User: The target is a ketosteroid isomerase-related protein from Alphaproteobacteria.

Target sequence: MPTRQTNISIIRAFVDAFNAADLPAMASYLAQDLVADVTQSDGSTKQSNGRETYMGLLEKLDIPTVRPRLTITQVADVNAEQVMMMVEVRAARKGRELHNFAAYLMTLRDQRIERIWMVEALPAESEEFWSR

Starting binder: SDEELEEFINSMDEDELEEYLDELEEELEEELEKNGGKSKAFTYALDAVKLLKIYIKHVINKTEDPKEREQNASNFKNYLILVLKQFRKMKKKQ

This is the structural model for those sequences.
Amino acid sequence: MPTRQTNISIIRAFVDAFNAADLPAMASYLAQDLVADVTQSDGSTKQSNGRETYMGLLEKLDIPTVRPRLTITQVADVNAEQVMMMVEVRAARKGRELHNFAAYLMTLRDQRIERIWMVEALPAESEEFWSR
Amino acid sequence: SDEELEEFINSMDEDELEEYLDELEEELEEELEKNGGKSKAFTYALDAVKLLKIYIKHVINKTEDPKEREQNASNFKNYLILVLKQFRKMKKKQ
């Protein structure tokens, strides 16, 4: 059965890699031409183009040190190419805590994530947490 | 009040939530247009509502297991409540 390469299984593997702080593994699930639209602290959405640019943004978060935790609360196929996911985000540093939630719509092609649309419930709290 | 918002959202069933989100999207689009398409608060809320409409239609409505469906609806409501509280904060700063 080819079920280990379902779109949902790829998404779960990507989240697992994030939680393990395994940045090379995360990148392996992303398409080279990835387009990501991500909520900013001021509530606007910023688009990044390319896997390298997106991974560069994640590297600035110092994930190996901070070890933020994503918990998938729900994930399901929207159609043959798209997965909807809701995650709870928890992280702590220097006596500060982040408890946030993010909704994702992801498009997959050829066993890789090619498009991410993510909206955080608490974008301002997220920016404050990560910027210090 | 935040308590009134939570009670309002939590009191709705899935059909009522979907109808509410349709109405909210229309209201947010109208208010964003009044602001020349430049209000970050309304843009944020609109983006969140659009994702949530996809969520209820394709995740919650297609979940057959009653226990899983109830949990999905609870998670949805919690996310929506947080978004609306964040939207209110952003509006106050404008």
């Amino acid at each position: 059965m080819p079920t280990r390469q379902t779109n949902i299984s790829i998404i779960r593997a990507f989240v697992d890699a994030f939680n393990a702080a395994d940045l090379p593994a995360m990148a392996s699930y992303l398409a080279q031409d990835l387009v990501a639209d991500v909520t900013q602290s001021d509530g606007s959405t910023k688009q990044s183009n390319g896997r390298e640019t997106y991974m560069g943004l994640l590297e600035k978060l110092d994930i190996p040190t901070v070890r933020p935790r994503l918990t998938i609360t729900q994930v399901a196929d929207v159609n043959a190419e798209q997965v909807m996911m809701m995650v709870e985000v928890r992280a702590a540093r220097k006596g500060r805590e982040l408890h946030n939630f993010a909704a994702y719509l992801m498009t997959l092609r050829d066993q890789r994530i090619e498009r991410i649309w993510m909206v955080e419930a608490l974008p301002a709290e997220s920016e404050e947490f990560w910027s210090r | 009040s935040d308590e009134e918002l939570e009670e309002f959202i939590n009191s709705m069933d899935e059909d009522e939530l979907e109808e509410y989100l349709d109405e909210l999207e229309e209201e947010l689009e109208e208010e964003l247009e009044k602001n020349g398409g430049k209000s970050k608060a309304f843009t944020y809320a609109l983006d969140a509502v659009k994702l949530l409409k996809i969520y209820i239609k394709h995740v919650i409505n297609k979940t057959e297991d009653p226990k899983e469906r109830e949990q999905n609806a609870s998670n949805f409501k919690n996310y929506l409540i947080l978004v609306l509280k964040q939207f209110r904060k952003m509006k106050k700063k404008q």

All structures and changes in binding here are computed predictions, not laboratory measurements.

What does Y79Q do? Binder Y79 lies against target M86, F101, A102, A103 and A121, and hydrogen-bonds to the backbone of V119.

Advisor: The mutant is predicted to bind worse, so the starting design remains the template. Q79 keeps only target M86, probably because glutamine cannot cover this nonpolar patch as a ring does.

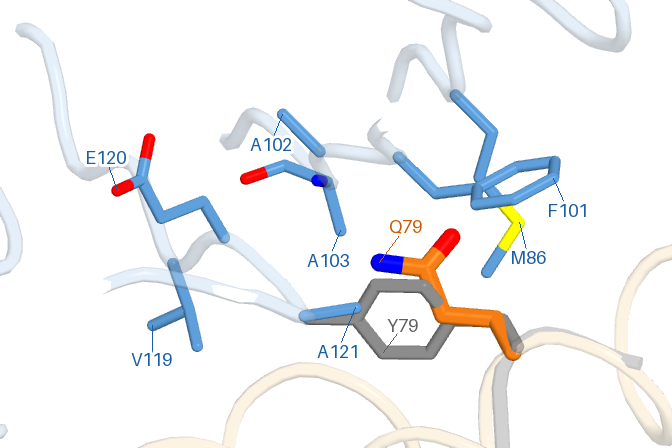
Y79Q, with the old side chain gray, the new one orange, and target residues including M86, F101 and V119 blue. Dashes in these pictures mark polar contacts in a single prediction; the description keeps to bonds found in a majority of the models.

User: What about A48V/Y55A/Y79Q? Binder A48 grazes target V119, and binder Y55 meets target Q74, M84 and M86.

Advisor: It scores far below the template. On the target, the valine reaches V119, the alanine holds only M84, and the glutamine touches M86 and F101 and bonds to T73. Removing both rings may leave too much surface uncovered.

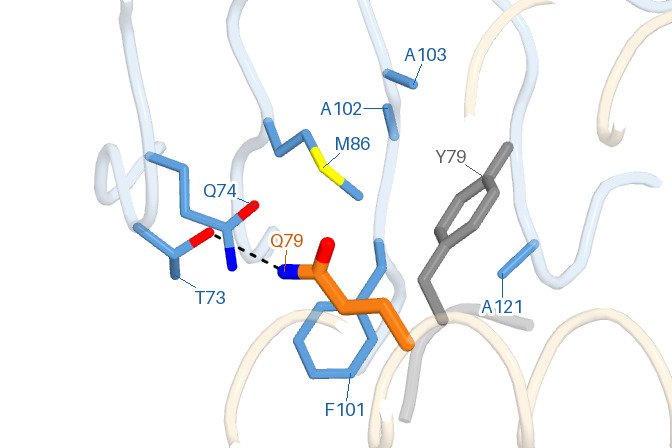
Y79Q near target T73, M86 and F101.

User: And Y44N/D47F/L51A? The tyrosine touches target T39, G43, V119 and P123 and bonds to the E120 and A121 backbone. The aspartate contacts target T45 and W117, and the leucine A103, W117 and V119.

Advisor: The predicted loss is large. The binder cannot be placed reliably, so no contacts show which mutation matters most.

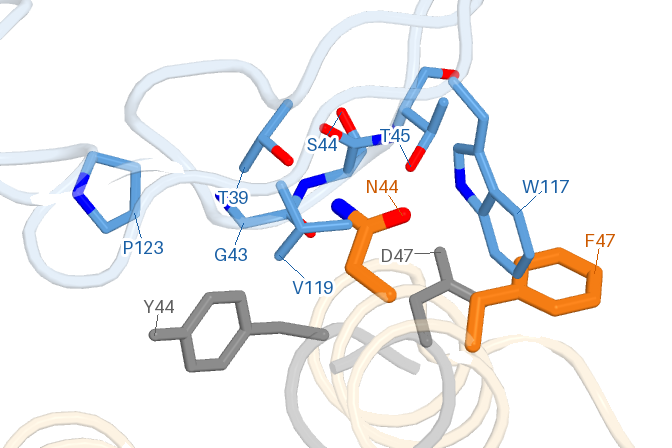
Y44N/D47F laid onto the template's pose, near target T45, W117 and P123.

User: Binder I54 rests on target V78 and M84. How does I54Q fare?

Advisor: It is expected to be a weaker binder. Q54 keeps target M84 but loses V78, suggesting that a polar amide suits this greasy spot poorly.

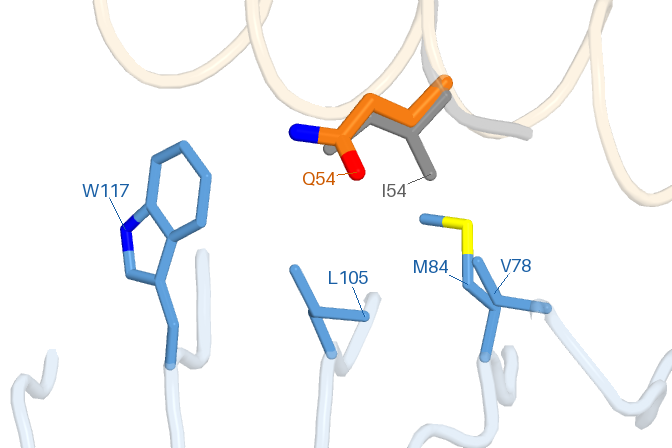
I54Q beside target V78 and M84.

User: What of Y79F/L82M/M90Y? The leucine touches target F101 and A121, while the methionine at 90 only skims target S41, D42, G43 and P123.

Advisor: It scores level with the template, which stays. F79 keeps the ring contacts without the hydrogen bond, M82 adds target L122, and Y90 settles on target D42, G43 and P123. The ring at 79 seems more important than its hydroxyl, though the other mutations could be compensating.

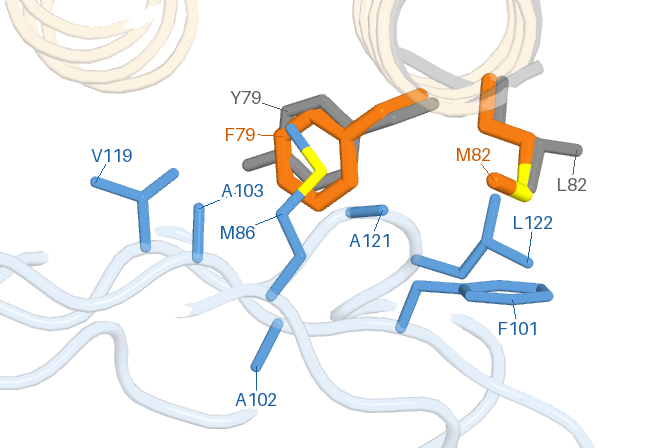
Y79F/L82M with target M86, F101, A121 and L122.

User: And K62H/N72Y/V83K? The original residues respectively brush target V78, hydrogen-bond to Q74 and touch A121.

Advisor: The set is predicted to be very harmful, and no dependable pose emerges. Bulk at 72 or a buried charge at 83 might be responsible, but neither is isolated.

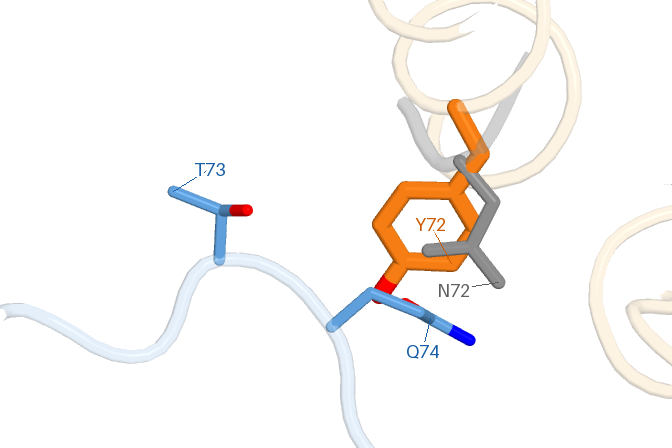
N72Y near target T73 and Q74.

User: What about D47S/N72T/Y79Q, replacing residues that hydrogen-bond to target T45, Q74 and V119?

Advisor: It is predicted to bind far worse. T72 still bonds to target Q74, but S47 hardly reaches the target, and Q79 touches only target M86 and F101. Losses at 47 and 79 plausibly add up.

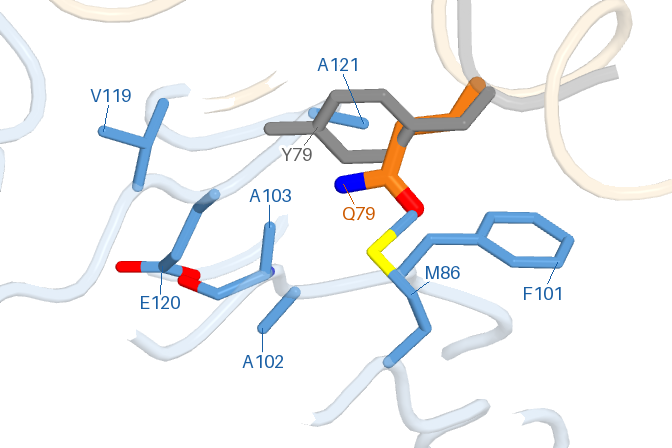
Y79Q among target M86, F101, A103 and A121.

User: What does Y44H do? The tyrosine spans target T39, G43, V119 and P123, bonding to the E120 and A121 backbone.

Advisor: It brings a predicted gain and becomes the template. H44 sits against target G43, A121 and P123 and keeps the E120 bond, while binder N75 gains a bond to the target's T73 backbone. A smaller ring that still donates a hydrogen bond may let the helices seat better.

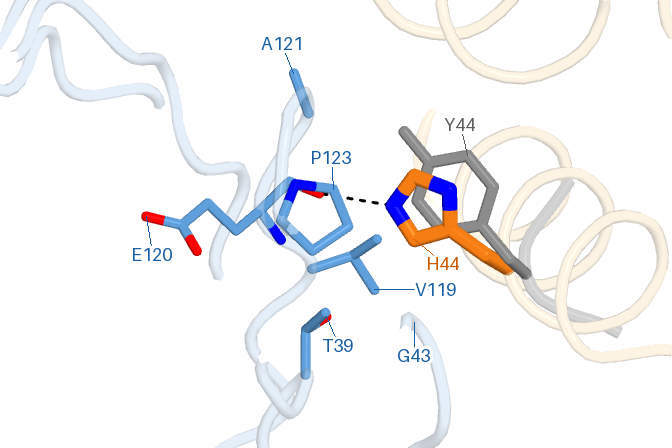
Y44H with target G43, E120, A121 and P123.

User: And Y79K, at the ring covering target M86, F101 to A103, and A121?

Advisor: This mutant scores far below the new template. K79 touches target M86 and F101 and bonds to T73, but gives up the alanines and the V119 bond. Putting a charge on this nonpolar surface is probably costly too.

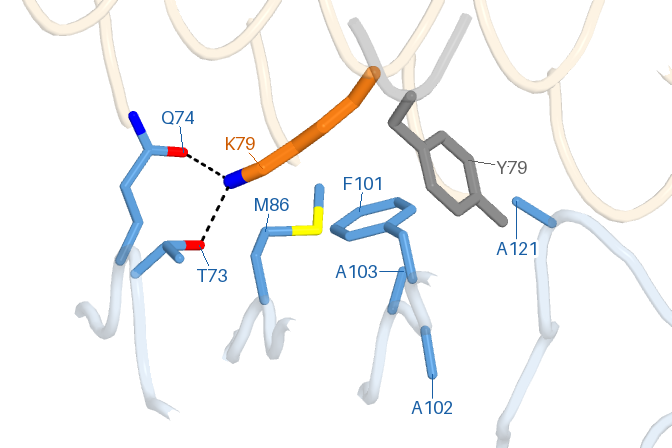
Y79K near target T73, M86 and F101.

User: How about D47S/E68R/Y79F? Binder D47 now contacts target T45, W117 and V119, binder E68 grazes target Q74, and Y79 covers its usual patch.

Advisor: Weaker binding is expected. F79 retains the ring contacts, but S47 is nearly out of reach and R68 finds no stable partner. Y79F appears earlier in a neutral mutant, so the others look more suspect, although the lost hydroxyl may contribute.

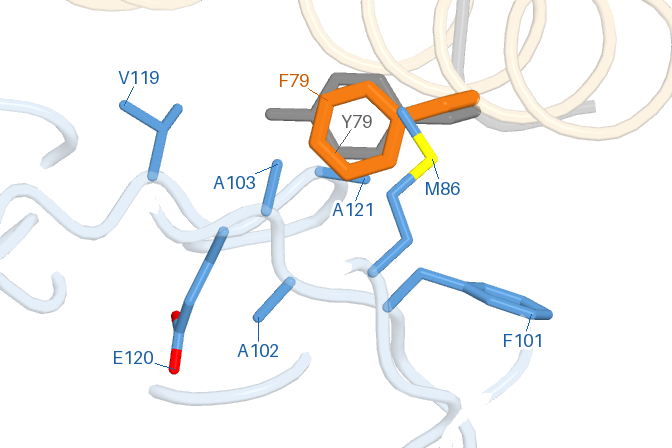
Y79F beside target F101, A103 and V119.

User: Binder H58 leans on target V78. What does H58N change?

Advisor: It is predicted to be harmless, without being carried forward. N58 still touches target V78, so that contact apparently needs no ring.

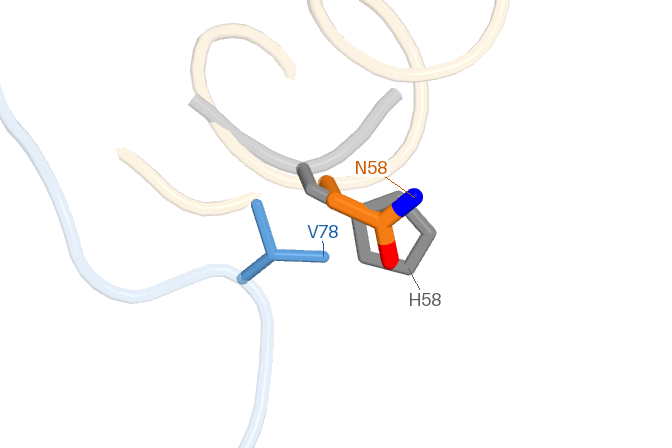
H58N next to target V78.

User: What about Y55A/V59S/L82Q? The tyrosine touches target Q74, M84 and M86, the valine Q74, A76 and M84, and the leucine F101 and L122.

Advisor: The mutant is predicted to bind better, and these mutations join Y44H in the template. A55 keeps both target methionines, S59 barely reaches the surface, and binder Q82 keeps the leucine's partners. Binder N75, F76 and N78 now rest on target T73, Q74 and F101, respectively, although the hydrogen bonds to target T45 and T73 disappear. Trimming the third helix may let the fourth lie closer, but the credit belongs to the whole set.

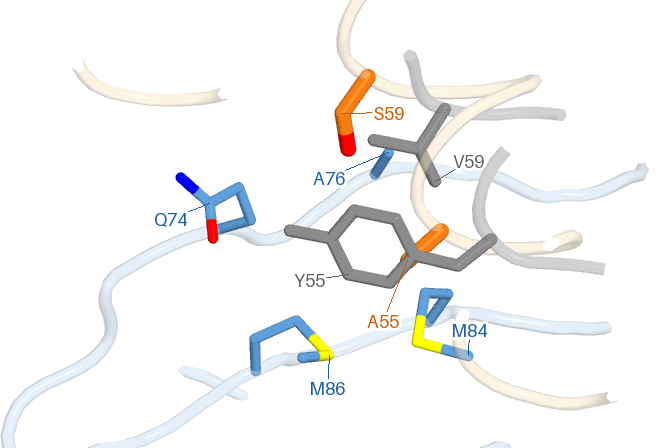
Y55A/V59S with target Q74, A76, M84 and M86.

User: And M90W, where the methionine just brushes target D42 and G43?

Advisor: Predicted binding is about the same, so the template stands. W90 lies against target D42, G43 and P123, but this edge may be too exposed for extra contact to matter.

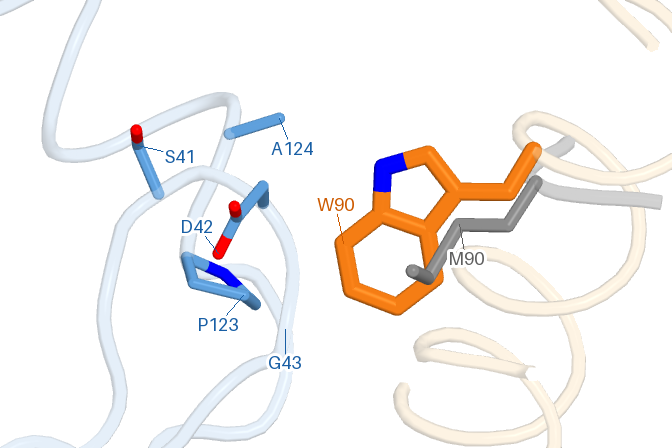
M90W near target D42, G43 and P123.

User: What of T43I/A48G/N78K? Binder T43 has no steady partner, the alanine grazes target V119, and the asparagine touches target F101.

Advisor: There is no clear predicted gain or loss. I43 and G48 remain marginal, and K78 only skims target E88 and F101, suggesting that these positions contribute little.

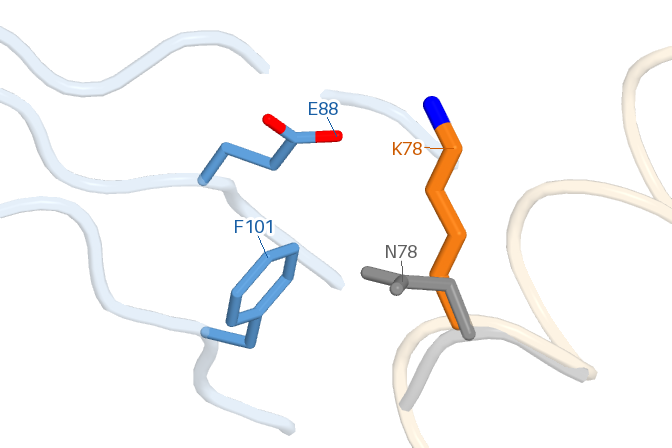
N78K beside target E88 and F101.

User: How does H58N fare on this template, where the histidine still meets target V78?

Advisor: It again scores about even and is not kept. N58 holds target V78 and adds a hydrogen bond to the D77 backbone, which may merely replace a bond to water.

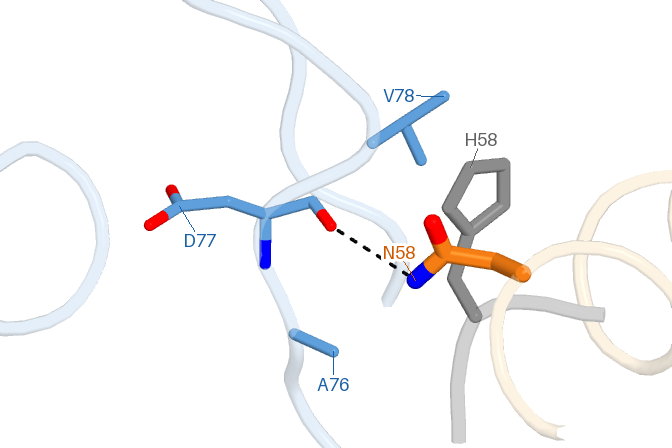
H58N with target A76, D77 and V78.

User: And Q71R/F76L/M90W? The glutamine grazes target Q74, the phenylalanine touches Q74 and M86, and the methionine skims D42 and G43.

Advisor: The combination is predicted to be neutral. R71 stays peripheral, L76 keeps the same partners, and W90 again covers target D42, G43 and P123. A smaller hydrophobic residue seems adequate at 76.

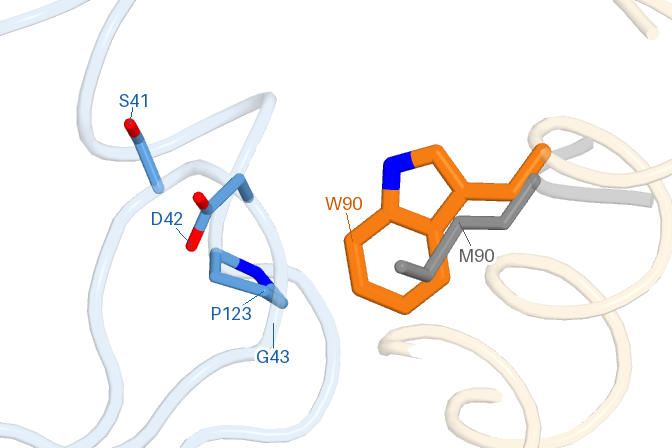
M90W among target S41, D42, G43 and P123.

User: What about H44Y/H58D/N75Q? Binder H44 contacts target G43, E120, A121 and P123, while binder H58 and N75 touch target V78 and T73, respectively.

Advisor: It is expected to be a much weaker binder. The pose shifts, putting Y44 on target M86 and F101, D58 by target Q82 and W117, and Q75 on target V78. The starting design holds its pose with Y44, so that reversal alone is unlikely to explain the move. A charge at 58 facing nonpolar target V78 may contribute.

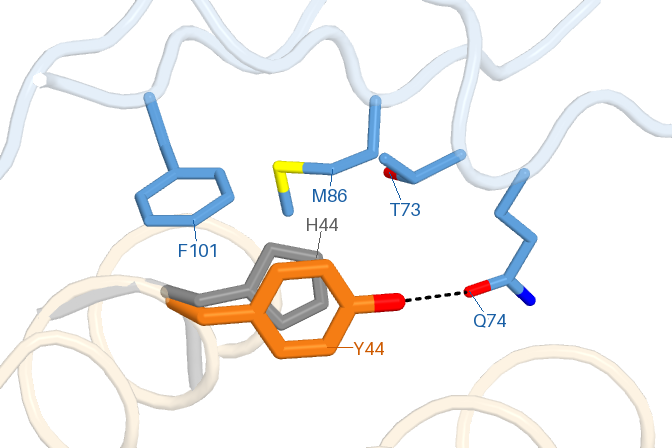
H44Y with the old binder laid onto the new pose, near target M86 and F101.

User: Binder D47 rests on target W117. What does D47T do?

Advisor: It is predicted to be harmful. T47 keeps target W117 and adds V119, so the local contacts do not explain the result. Elsewhere, binder A55 and N78 lose target M86 and F101, but that also happens with the neutral H58N.

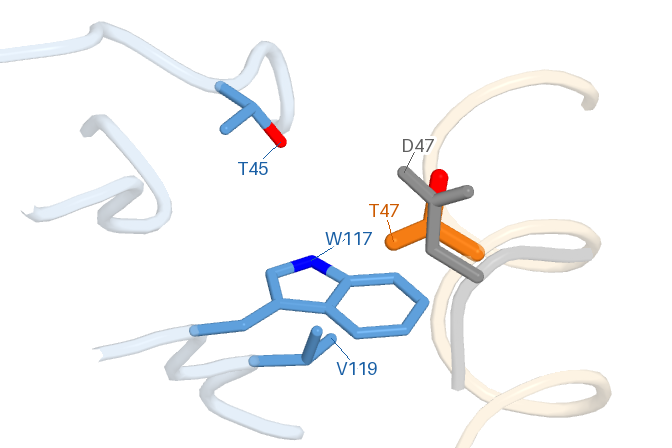
D47T near target T45, W117 and V119.

User: Which design comes out best, and what does this target want?

Advisor: Y44H/Y55A/V59S/L82Q is predicted to bind far better than the start, with a confidently modelled interface.

Its sequence: SDEELEEFINSMDEDELEEYLDELEEELEEELEKNGGKSKAFTHALDAVKLLKIAIKHSINKTEDPKEREQNASNFKNYLIQVLKQFRKMKKKQ

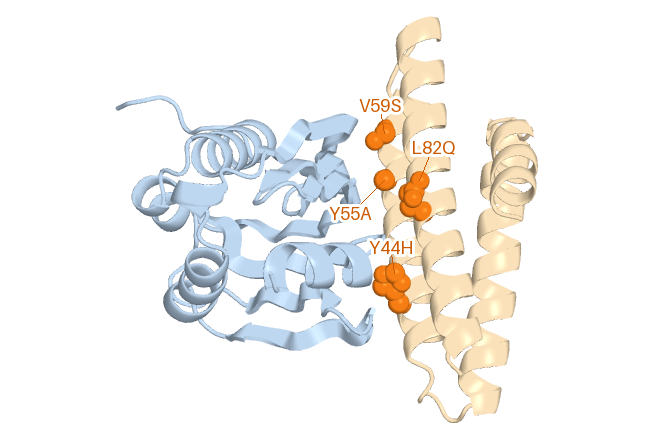
The final complex, with the target pale blue, the binder pale orange and the mutated side chains as orange spheres.

The predictions favor the binder's third and fourth helices lying across the target's largely nonpolar sheet. The clearest preference is an aromatic ring at 79, over target M86, F101 and A103. Histidine is favored over tyrosine at 44, isoleucine over glutamine at 54, and aspartate over threonine at 47. Binder L51 and V83 supply nonpolar contact, N72 bonds to target Q74, and K40 and K89 pair with target D42 and E125, though none of these is tested alone.

Small residues at 55 and 59 are favored together with glutamine at 82, in a design that retains Y79. Position 58 accepts histidine or asparagine, and added bulk at 90 brings no predicted benefit. The predictions argue against glutamine or lysine at 79 and, less certainly, against serine at 47 or a charge at 58 or 83.